# Reading an Antibody Interface, One Mutation at a Time

Target, MaoC-like domain-containing protein from Archaea: MRYEDFKIGYKGEFSMTITEEKNKQFGDLVGDHNPVHFDEKRMKKSIFGRRATNGFLTESIIGSTLVKMFTSEDSIVIALKKEIKLMAPVFIGDTITATVTVKGTYPEKQRLLCDAIVKKQDAAEVVKAEFLVKILEV

Starting binder, an antibody Fv with heavy chain (HC) and light chain (LC), each numbered sequentially: VH: EVQLVESGGGLVQPGGSLRLSCAASGFDITEHWMHWVRQAPGKGLEWVAAIYADDGDTYYADSVKGRFTISADTSKNTAYLQMNSLRAEDTAVYYCSRSGDPQALDVWGQGTLVTVSS VL: DIQMTQSPSSLSASVGDRVTITCRASQDILFFLAWYQQKPGKAPKLLIYSASSLQSGVPSRFSGSRSGTDFTLTISSLQPEDFATYYCQQGYSHRITFGQGTKVEIK

The two are predicted to dock like this:
Amino acid sequence: MRYEDFKIGYKGEFSMTITEEKNKQFGDLVGDHNPVHFDEKRMKKSIFGRRATNGFLTESIIGSTLVKMFTSEDSIVIALKKEIKLMAPVFIGDTITATVTVKGTYPEKQRLLCDAIVKKQDAAEVVKAEFLVKILEV
Amino acid sequence: EVQLVESGGGLVQPGGSLRLSCAASGFDITEHWMHWVRQAPGKGLEWVAAIYADDGDTYYADSVKGRFTISADTSKNTAYLQMNSLRAEDTAVYYCSRSGDPQALDVWGQGTLVTVSS
Amino acid sequence: DIQMTQSPSSLSASVGDRVTITCRASQDILFFLAWYQQKPGKAPKLLIYSASSLQSGVPSRFSGSRSGTDFTLTISSLQPEDFATYYCQQGYSHRITFGQGTKVEIK
């Protein structure tokens, strides 16, 4: 597919289950060992009741979705800007699904404006986002 | 299975005392906040007290502070509500509950009726 | 303490109707909001936690949403078993508080 094929309303999805191992690996990878994500005893007493997973990990699957939608032998997607709202917690064991939808086009620079929503298995919205992306044709 | 069973309700005169029990099974109360919530006849839910059973940290509604004491016996897996200086407005069904995450009450007992009448 | 103002106090609806119940917090409580269903003579039952997360075993016709300090419980297609009183509850503090309740009457 090429830039002109990506119409308003075009969408894609990607899902991931957040495991204990993924939570640990992400924290180690980026050096984020915030007790909110790792200290079970402290979080049990807190108003959270348990550890919350890292919001950066949750939003990351929007990138996977963009690649699935826009990258092919003919095109590469590059994210230019993003705006992220973290709406609700995600816990270990949750399955999250990102849905990305093209909502605007800027043909002169071959850019797309996309909405993204990440939901849990119970349809709870956990991330809302807007992405400006560029399609590089090859 | 996870259960909470309240007991100790009954009829008591104003100024009297009563002790409610909340026996837990299927889970360890030291891992949770335990709550008492009451409901007067025909009225809504009113939170009464909370305890973190592991360390004994407590909170009370202003309407009961100084008169009621929440406690826990972790060896019996049981929470208690000691109610002193009872008043007619304390008449209610008293529910025991536990907090899940985050601070939602995911397990409730069936309630025990307390009637304060002169 | 954080006050939860729930509306309406009661409503009547037909089977199949979309029903919405609202709850407003007196201050920002983030997503720390739960919804309960209570049938006559029974203990309350948790429906929604974290403003929008569905408790296990609760039918998917129930949903929750948040806009700032305004929270909404939605029943997408009312069923006969949904006749009950509904309560919101904030959990932003260990001193939790409930809304006043909304009685839903079928027909």

Both the structures and the outcomes below are computed by a prediction model, not measured, and may not reflect real binding.

## CDR-L1 at the target's Ile47 and Phe48

What does one added hydroxyl do in a greasy spot? LC Phe32, in CDR-L1, rests against the target's Ile47 and Phe48, and the mutation is F32Y. The variant comes out behind in the prediction, so the starting design remains the baseline. Tyr32 still touches the same two residues, and LC His94 even picks up a contact with the target's Ser46. The contact pattern therefore doesn't account for the loss; perhaps a polar hydroxyl is simply less at home beside two hydrophobic side chains.

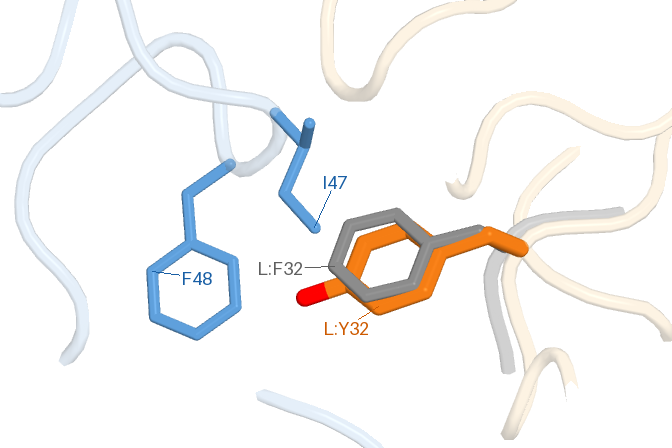
LC F32Y beside the target's Ile47 and Phe48, with the old side chain in gray, the new one in orange and the target's residues in blue. In every panel, a dashed line is a polar contact in that particular model; the text follows the consensus of the predictions, so the two can differ.

## CDR-H3 along Phe48 and Arg50

If an acid already pairs with an arginine, does a longer acid do the job differently? HC Asp101, in CDR-H3, packs against the target's Arg50 and forms a salt bridge with it. The mutation is D101E. The variant is computed to be neither favorable nor unfavorable, and the baseline stays as it was. Glu101 keeps both the packing and the salt bridge, while LC His94 gains contact with Ser46. The likely lesson is that the negative charge matters more here than the exact length of the side chain.

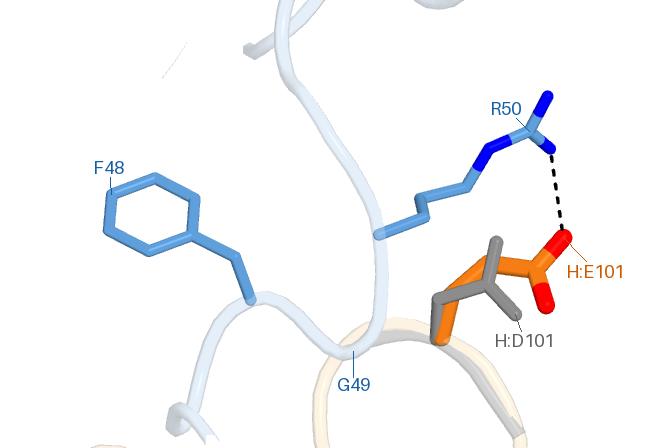
HC D101E near the target's Phe48, Gly49 and Arg50.

Next door, HC Pro102 packs on the target's Phe48. Could a large aromatic ring make more of this hydrophobic patch? The mutation is P102F, and the modelled interaction ends up about as strong as before, so Pro102 stays in the baseline. Yet Phe102 touches Phe48, Pro89 and Phe91 and adds a backbone-to-backbone hydrogen bond with Phe48, and the side chain of LC His94 now hydrogen-bonds to the backbone of Lys45. The contacts don't explain why so many additions bring no predicted benefit. A longer contact list is not, by itself, a better binder.

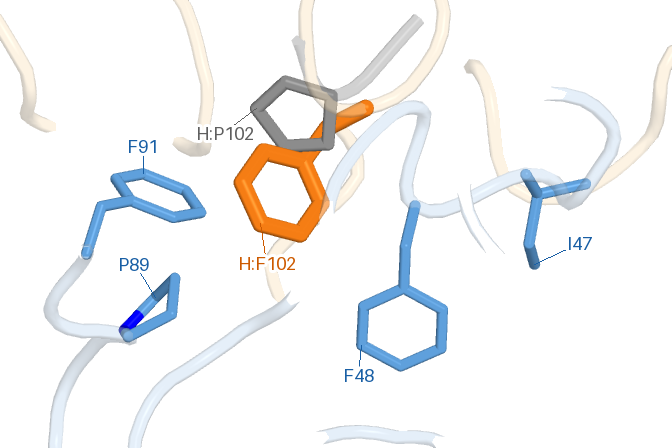
HC P102F near the target's Ile47, Phe48, Pro89 and Phe91.

## The binder around Lys45

Must every partner of a lysine carry a charge? HC Asp57, in CDR-H2, packs on the target's Lys45 and forms a salt bridge with it. The mutation D57Q removes that charge, and it arrives together with LC G91A in CDR-L3, where Gly91 makes only slight contact with Ile47. The variant is expected to bind about as well as the baseline, which does not change. Gln57 still packs on Lys45 and replaces the salt bridge with a hydrogen bond; Ala91 sits much as Gly91 did, and LC His94 gains contacts with Lys45 and Ser46. One possible reason is that HC Asp55, which also forms a salt bridge with Lys45, still supplies a negative charge. With two mutations made together, a small gain and a small loss could also be cancelling out.

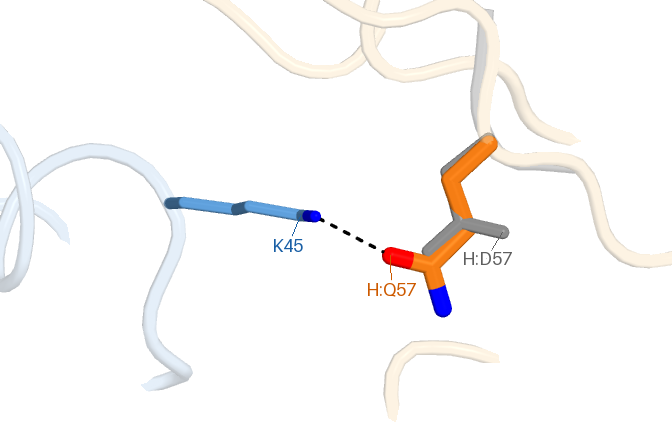
HC D57Q beside the target's Lys45.

What if the aromatic neighbor goes instead? HC Trp33, in CDR-H1, packs on Lys45, and its side chain hydrogen-bonds to that residue's backbone. The mutation is W33L, paired with LC S53T in CDR-L2, where Ser53 hydrogen-bonds to the target's Lys120. This variant is expected to be a far weaker binder, and the baseline is kept. The model no longer places either residue with confidence, so there are no new contacts to interpret. Leucine cannot make tryptophan's side-chain hydrogen bond, which may contribute, but the pair was never split, so the blame cannot be assigned.

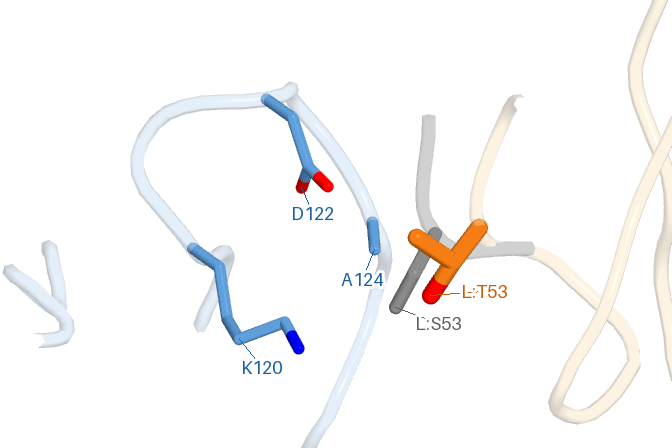
LC S53T near the target's Lys120, Asp122 and Ala124.

HC Tyr52, in CDR-H2, also packs on Lys45. Would a branched aliphatic side chain cover the lysine equally well? Y52I stands alone this time, and it is predicted to destabilize the complex severely; the baseline holds. Again the model offers no trustworthy placement for the new residue. Isoleucine has neither the aromatic ring nor the hydroxyl of tyrosine, and a lysine's charged end is often well served by an aromatic face, so losing the ring is a plausible cause.

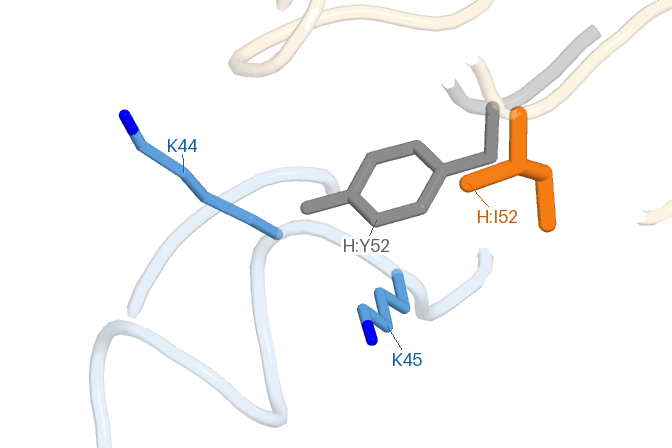
HC Y52I beside the target's Lys44 and Lys45.

## CDR-H3 and CDR-L1 beside Phe48 and Pro89

Return to HC Pro102, which still packs on Phe48. What does a small hydrophobic residue do there? The mutation is P102V, and the modelled interaction gets stronger. Val102 becomes part of the baseline. It forms a backbone-to-backbone hydrogen bond with Phe48, while LC His94 hydrogen-bonds to the backbone of Lys45 and touches Ser46. Phe102 made that same backbone bond without any predicted gain, so the bond alone cannot be the explanation; valine's smaller size may be what suits the spot.

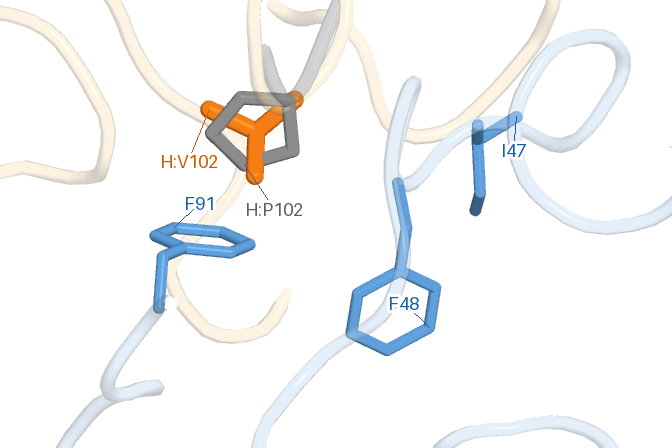
HC P102V near the target's Ile47, Phe48 and Phe91.

Can an aliphatic residue replace an aromatic one on the light-chain side? LC Phe31, in CDR-L1, packs on the target's Phe48, Ala88 and Pro89. The mutation F31I is joined by S93R in CDR-L3, where Ser93 only grazes Ile47. The variant is computed to be unfavorable, and the baseline with Val102 stands. Ile31 keeps Ala88 and Pro89 but loses Phe48, Arg93 finds no steady partner, and LC His94 gives up its hydrogen bond to Lys45. The smaller, non-aromatic side chain may fill less of the patch, though the arginine could equally share the fault.

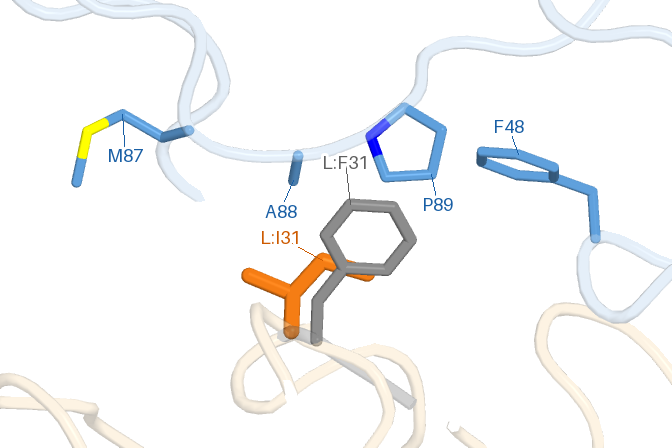
LC F31I near the target's Phe48, Met87, Ala88 and Pro89.

HC Val102 now holds its backbone bond with Phe48. Does a big aromatic ring fare any differently when it starts from valine? The mutation is V102Y, and the variant comes out behind in the prediction, leaving Val102 in place. Tyr102 keeps the backbone bond and packs on Phe48, Pro89 and Phe91. Meanwhile LC Phe31 loses Phe48, and HC Gln103 trades its backbone-to-backbone bond with Ile47 for one made by its side chain. A likely reading is that the bulky ring wins its contacts at its neighbors' expense.

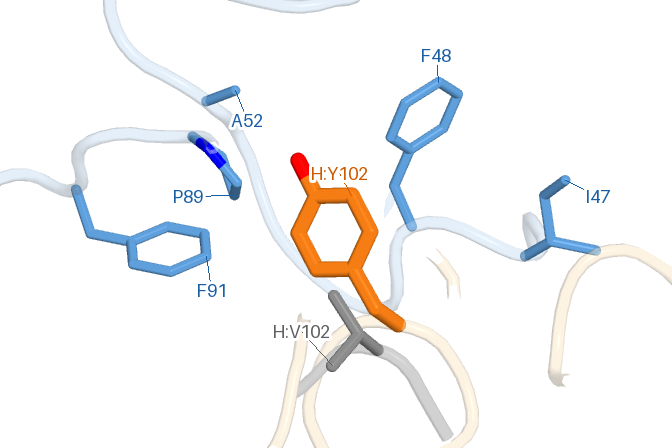
HC V102Y near the target's Ile47, Phe48, Ala52, Pro89 and Phe91.

## CDR-H2 over Lys44 and Lys45

Does HC Tyr52 become more replaceable now that Val102 is in place? In this baseline it packs on both Lys44 and Lys45, and the mutation is once more Y52I. The variant is again expected to be a far weaker binder, so Tyr52 remains. As before, the model gives no reliable position for Ile52. The repeat strengthens the inference that an aromatic residue is needed over these lysines.

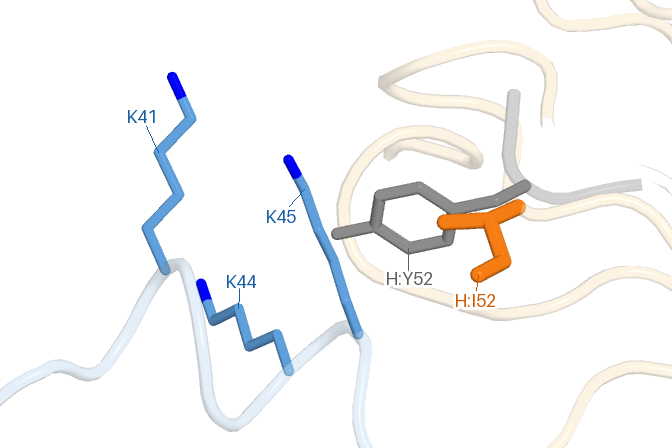
HC Y52I beside the target's Lys41, Lys44 and Lys45.

And leucine, a more flexible aliphatic? The mutation Y52L comes with LC F31L, which replaces the ring packed on Phe48, Ala88 and Pro89. The complex is predicted to be strongly destabilized, and the baseline is unchanged. Neither leucine is placed with confidence. Two aromatic rings vanish at once, which fits the scale of the drop, but this variant cannot say how much each one matters.

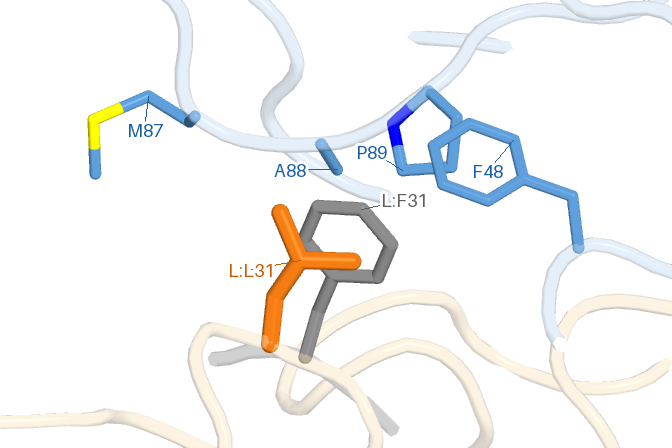
LC F31L near the target's Phe48, Met87, Ala88 and Pro89.

## CDR-L2 and the loop from Asp122 to Glu125

What can two small changes do at the edge of the interface? LC Ser52 lightly touches the target's Asp122 and Ala124, while LC Ser53 hydrogen-bonds to Lys120. The mutations are S52T and S53G. The variant is predicted to stabilize the complex, and both mutations join the baseline. The side chain of Thr52 hydrogen-bonds to the backbone of Glu125, Gly53 makes only light contact, and LC Tyr49 reaches Lys120 and Asp122. Some contacts disappear too, including the backbone bond from LC Leu54 to Asp122. The new threonine bond is a reasonable explanation, but the two mutations are not separated.

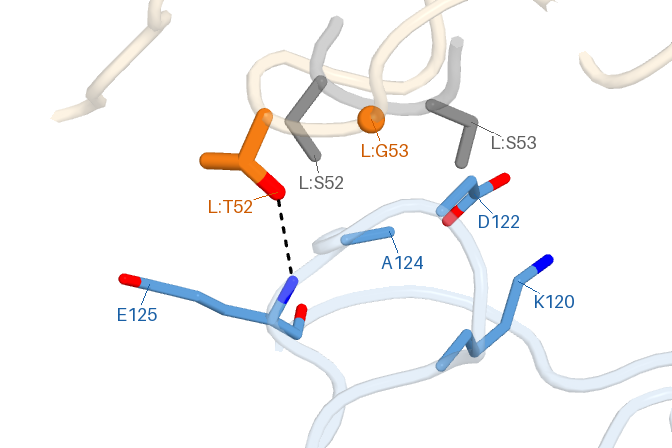
LC S52T and S53G near the target's Lys120, Asp122, Ala124 and Glu125.

Can three conservative swaps add up to something? HC Glu31 forms a salt bridge with the target's Lys44; LC Tyr49 hydrogen-bonds to Lys120 and Asp122 and packs on Asp122; LC Tyr92 only skims Ile47. The mutations are HC E31D, LC Y49F and LC Y92I. Together they come out ahead in the prediction, and all three are carried forward. Asp31 keeps the salt bridge and also packs on Lys44, Phe49 keeps its packing but loses both hydrogen bonds, and Ile92 changes little. LC Thr52 now packs on Glu125. Asp31's closer engagement with Lys44 may help, but no single mutation can claim the gain.

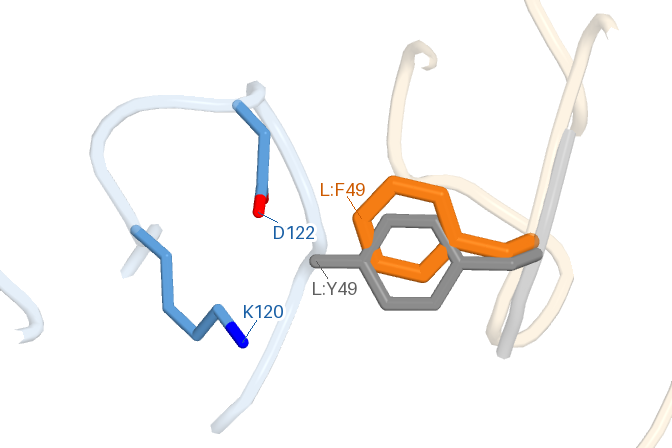
LC Y49F near the target's Lys120 and Asp122.

Is there room for a large side chain where LC Gly53 lightly touches Asp122, Ala123 and Ala124? The mutation G53Y is tried with F31L, which again removes the ring packed on Phe48, Met87, Ala88 and Pro89. The modelled interaction gets far weaker, and the baseline stays. Tyr53 does hydrogen-bond to Lys120 and pack on Lys120 and Ala124, but Leu31 retains only Ala88, Phe49 loses Asp122, and Thr52 loses its bond to Glu125. Lost hydrophobic contact at position 31 probably costs something, as may crowding by Tyr53; the pair leaves their shares unknown.

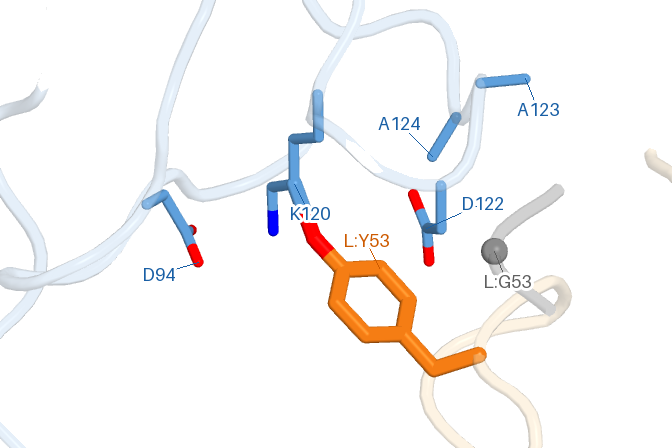
LC G53Y near the target's Asp94, Lys120, Asp122, Ala123 and Ala124.

The best design overall is therefore the last baseline, carrying HC E31D and P102V with LC Y49F, S52T, S53G and Y92I. It is expected to be a far stronger binder than the starting design: VH: EVQLVESGGGLVQPGGSLRLSCAASGFDITDHWMHWVRQAPGKGLEWVAAIYADDGDTYYADSVKGRFTISADTSKNTAYLQMNSLRAEDTAVYYCSRSGDVQALDVWGQGTLVTVSS VL: DIQMTQSPSSLSASVGDRVTITCRASQDILFFLAWYQQKPGKAPKLLIFSATGLQSGVPSRFSGSRSGTDFTLTISSLQPEDFATYYCQQGISHRITFGQGTKVEIK

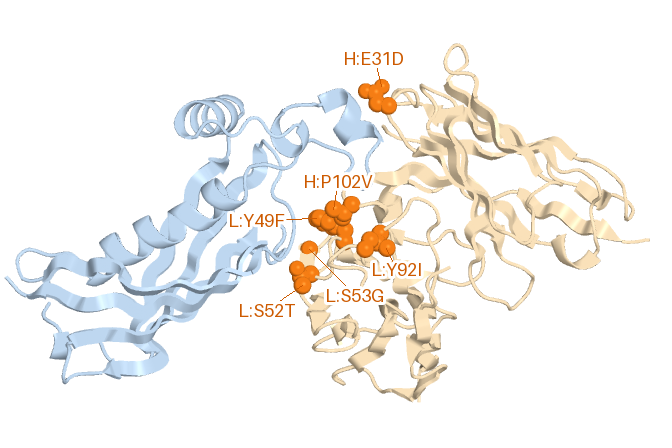
The whole final complex, with the target in pale blue, the binder in pale orange and the side chains that differ from the start as orange spheres.

## What this target wants from a binder

The predictions favor an aromatic and acidic heavy-chain surface against the target's Lys44 and Lys45. Tyr at HC 52 is the clearest requirement: isoleucine fails there twice on its own. Trp33 also looks important, though its only replacement came with another mutation. Acids suit HC 31 and HC 101, which face Lys44 and Arg50; at HC 101, Asp and Glu are predicted to be equivalent. HC 57 appears to tolerate Gln, while Asp55 was never varied.

Around Phe48 and Pro89, the predictions favor a compact Val at HC 102 over Pro, Phe or Tyr. LC 32 prefers Phe to Tyr. LC 31 seems to want Phe as well, since every variant with Ile or Leu there does worse, although each carried a second mutation.

Near Asp122 to Glu125, Thr52 with Gly53 is favored as a pair, and Phe49 is acceptable in the company it was tested in. What to avoid, on these predictions, is aliphatic replacement of the key aromatics, bulk at HC 102, and, more tentatively, bulk at LC 53. New contacts are worth little if neighboring ones are lost to make them.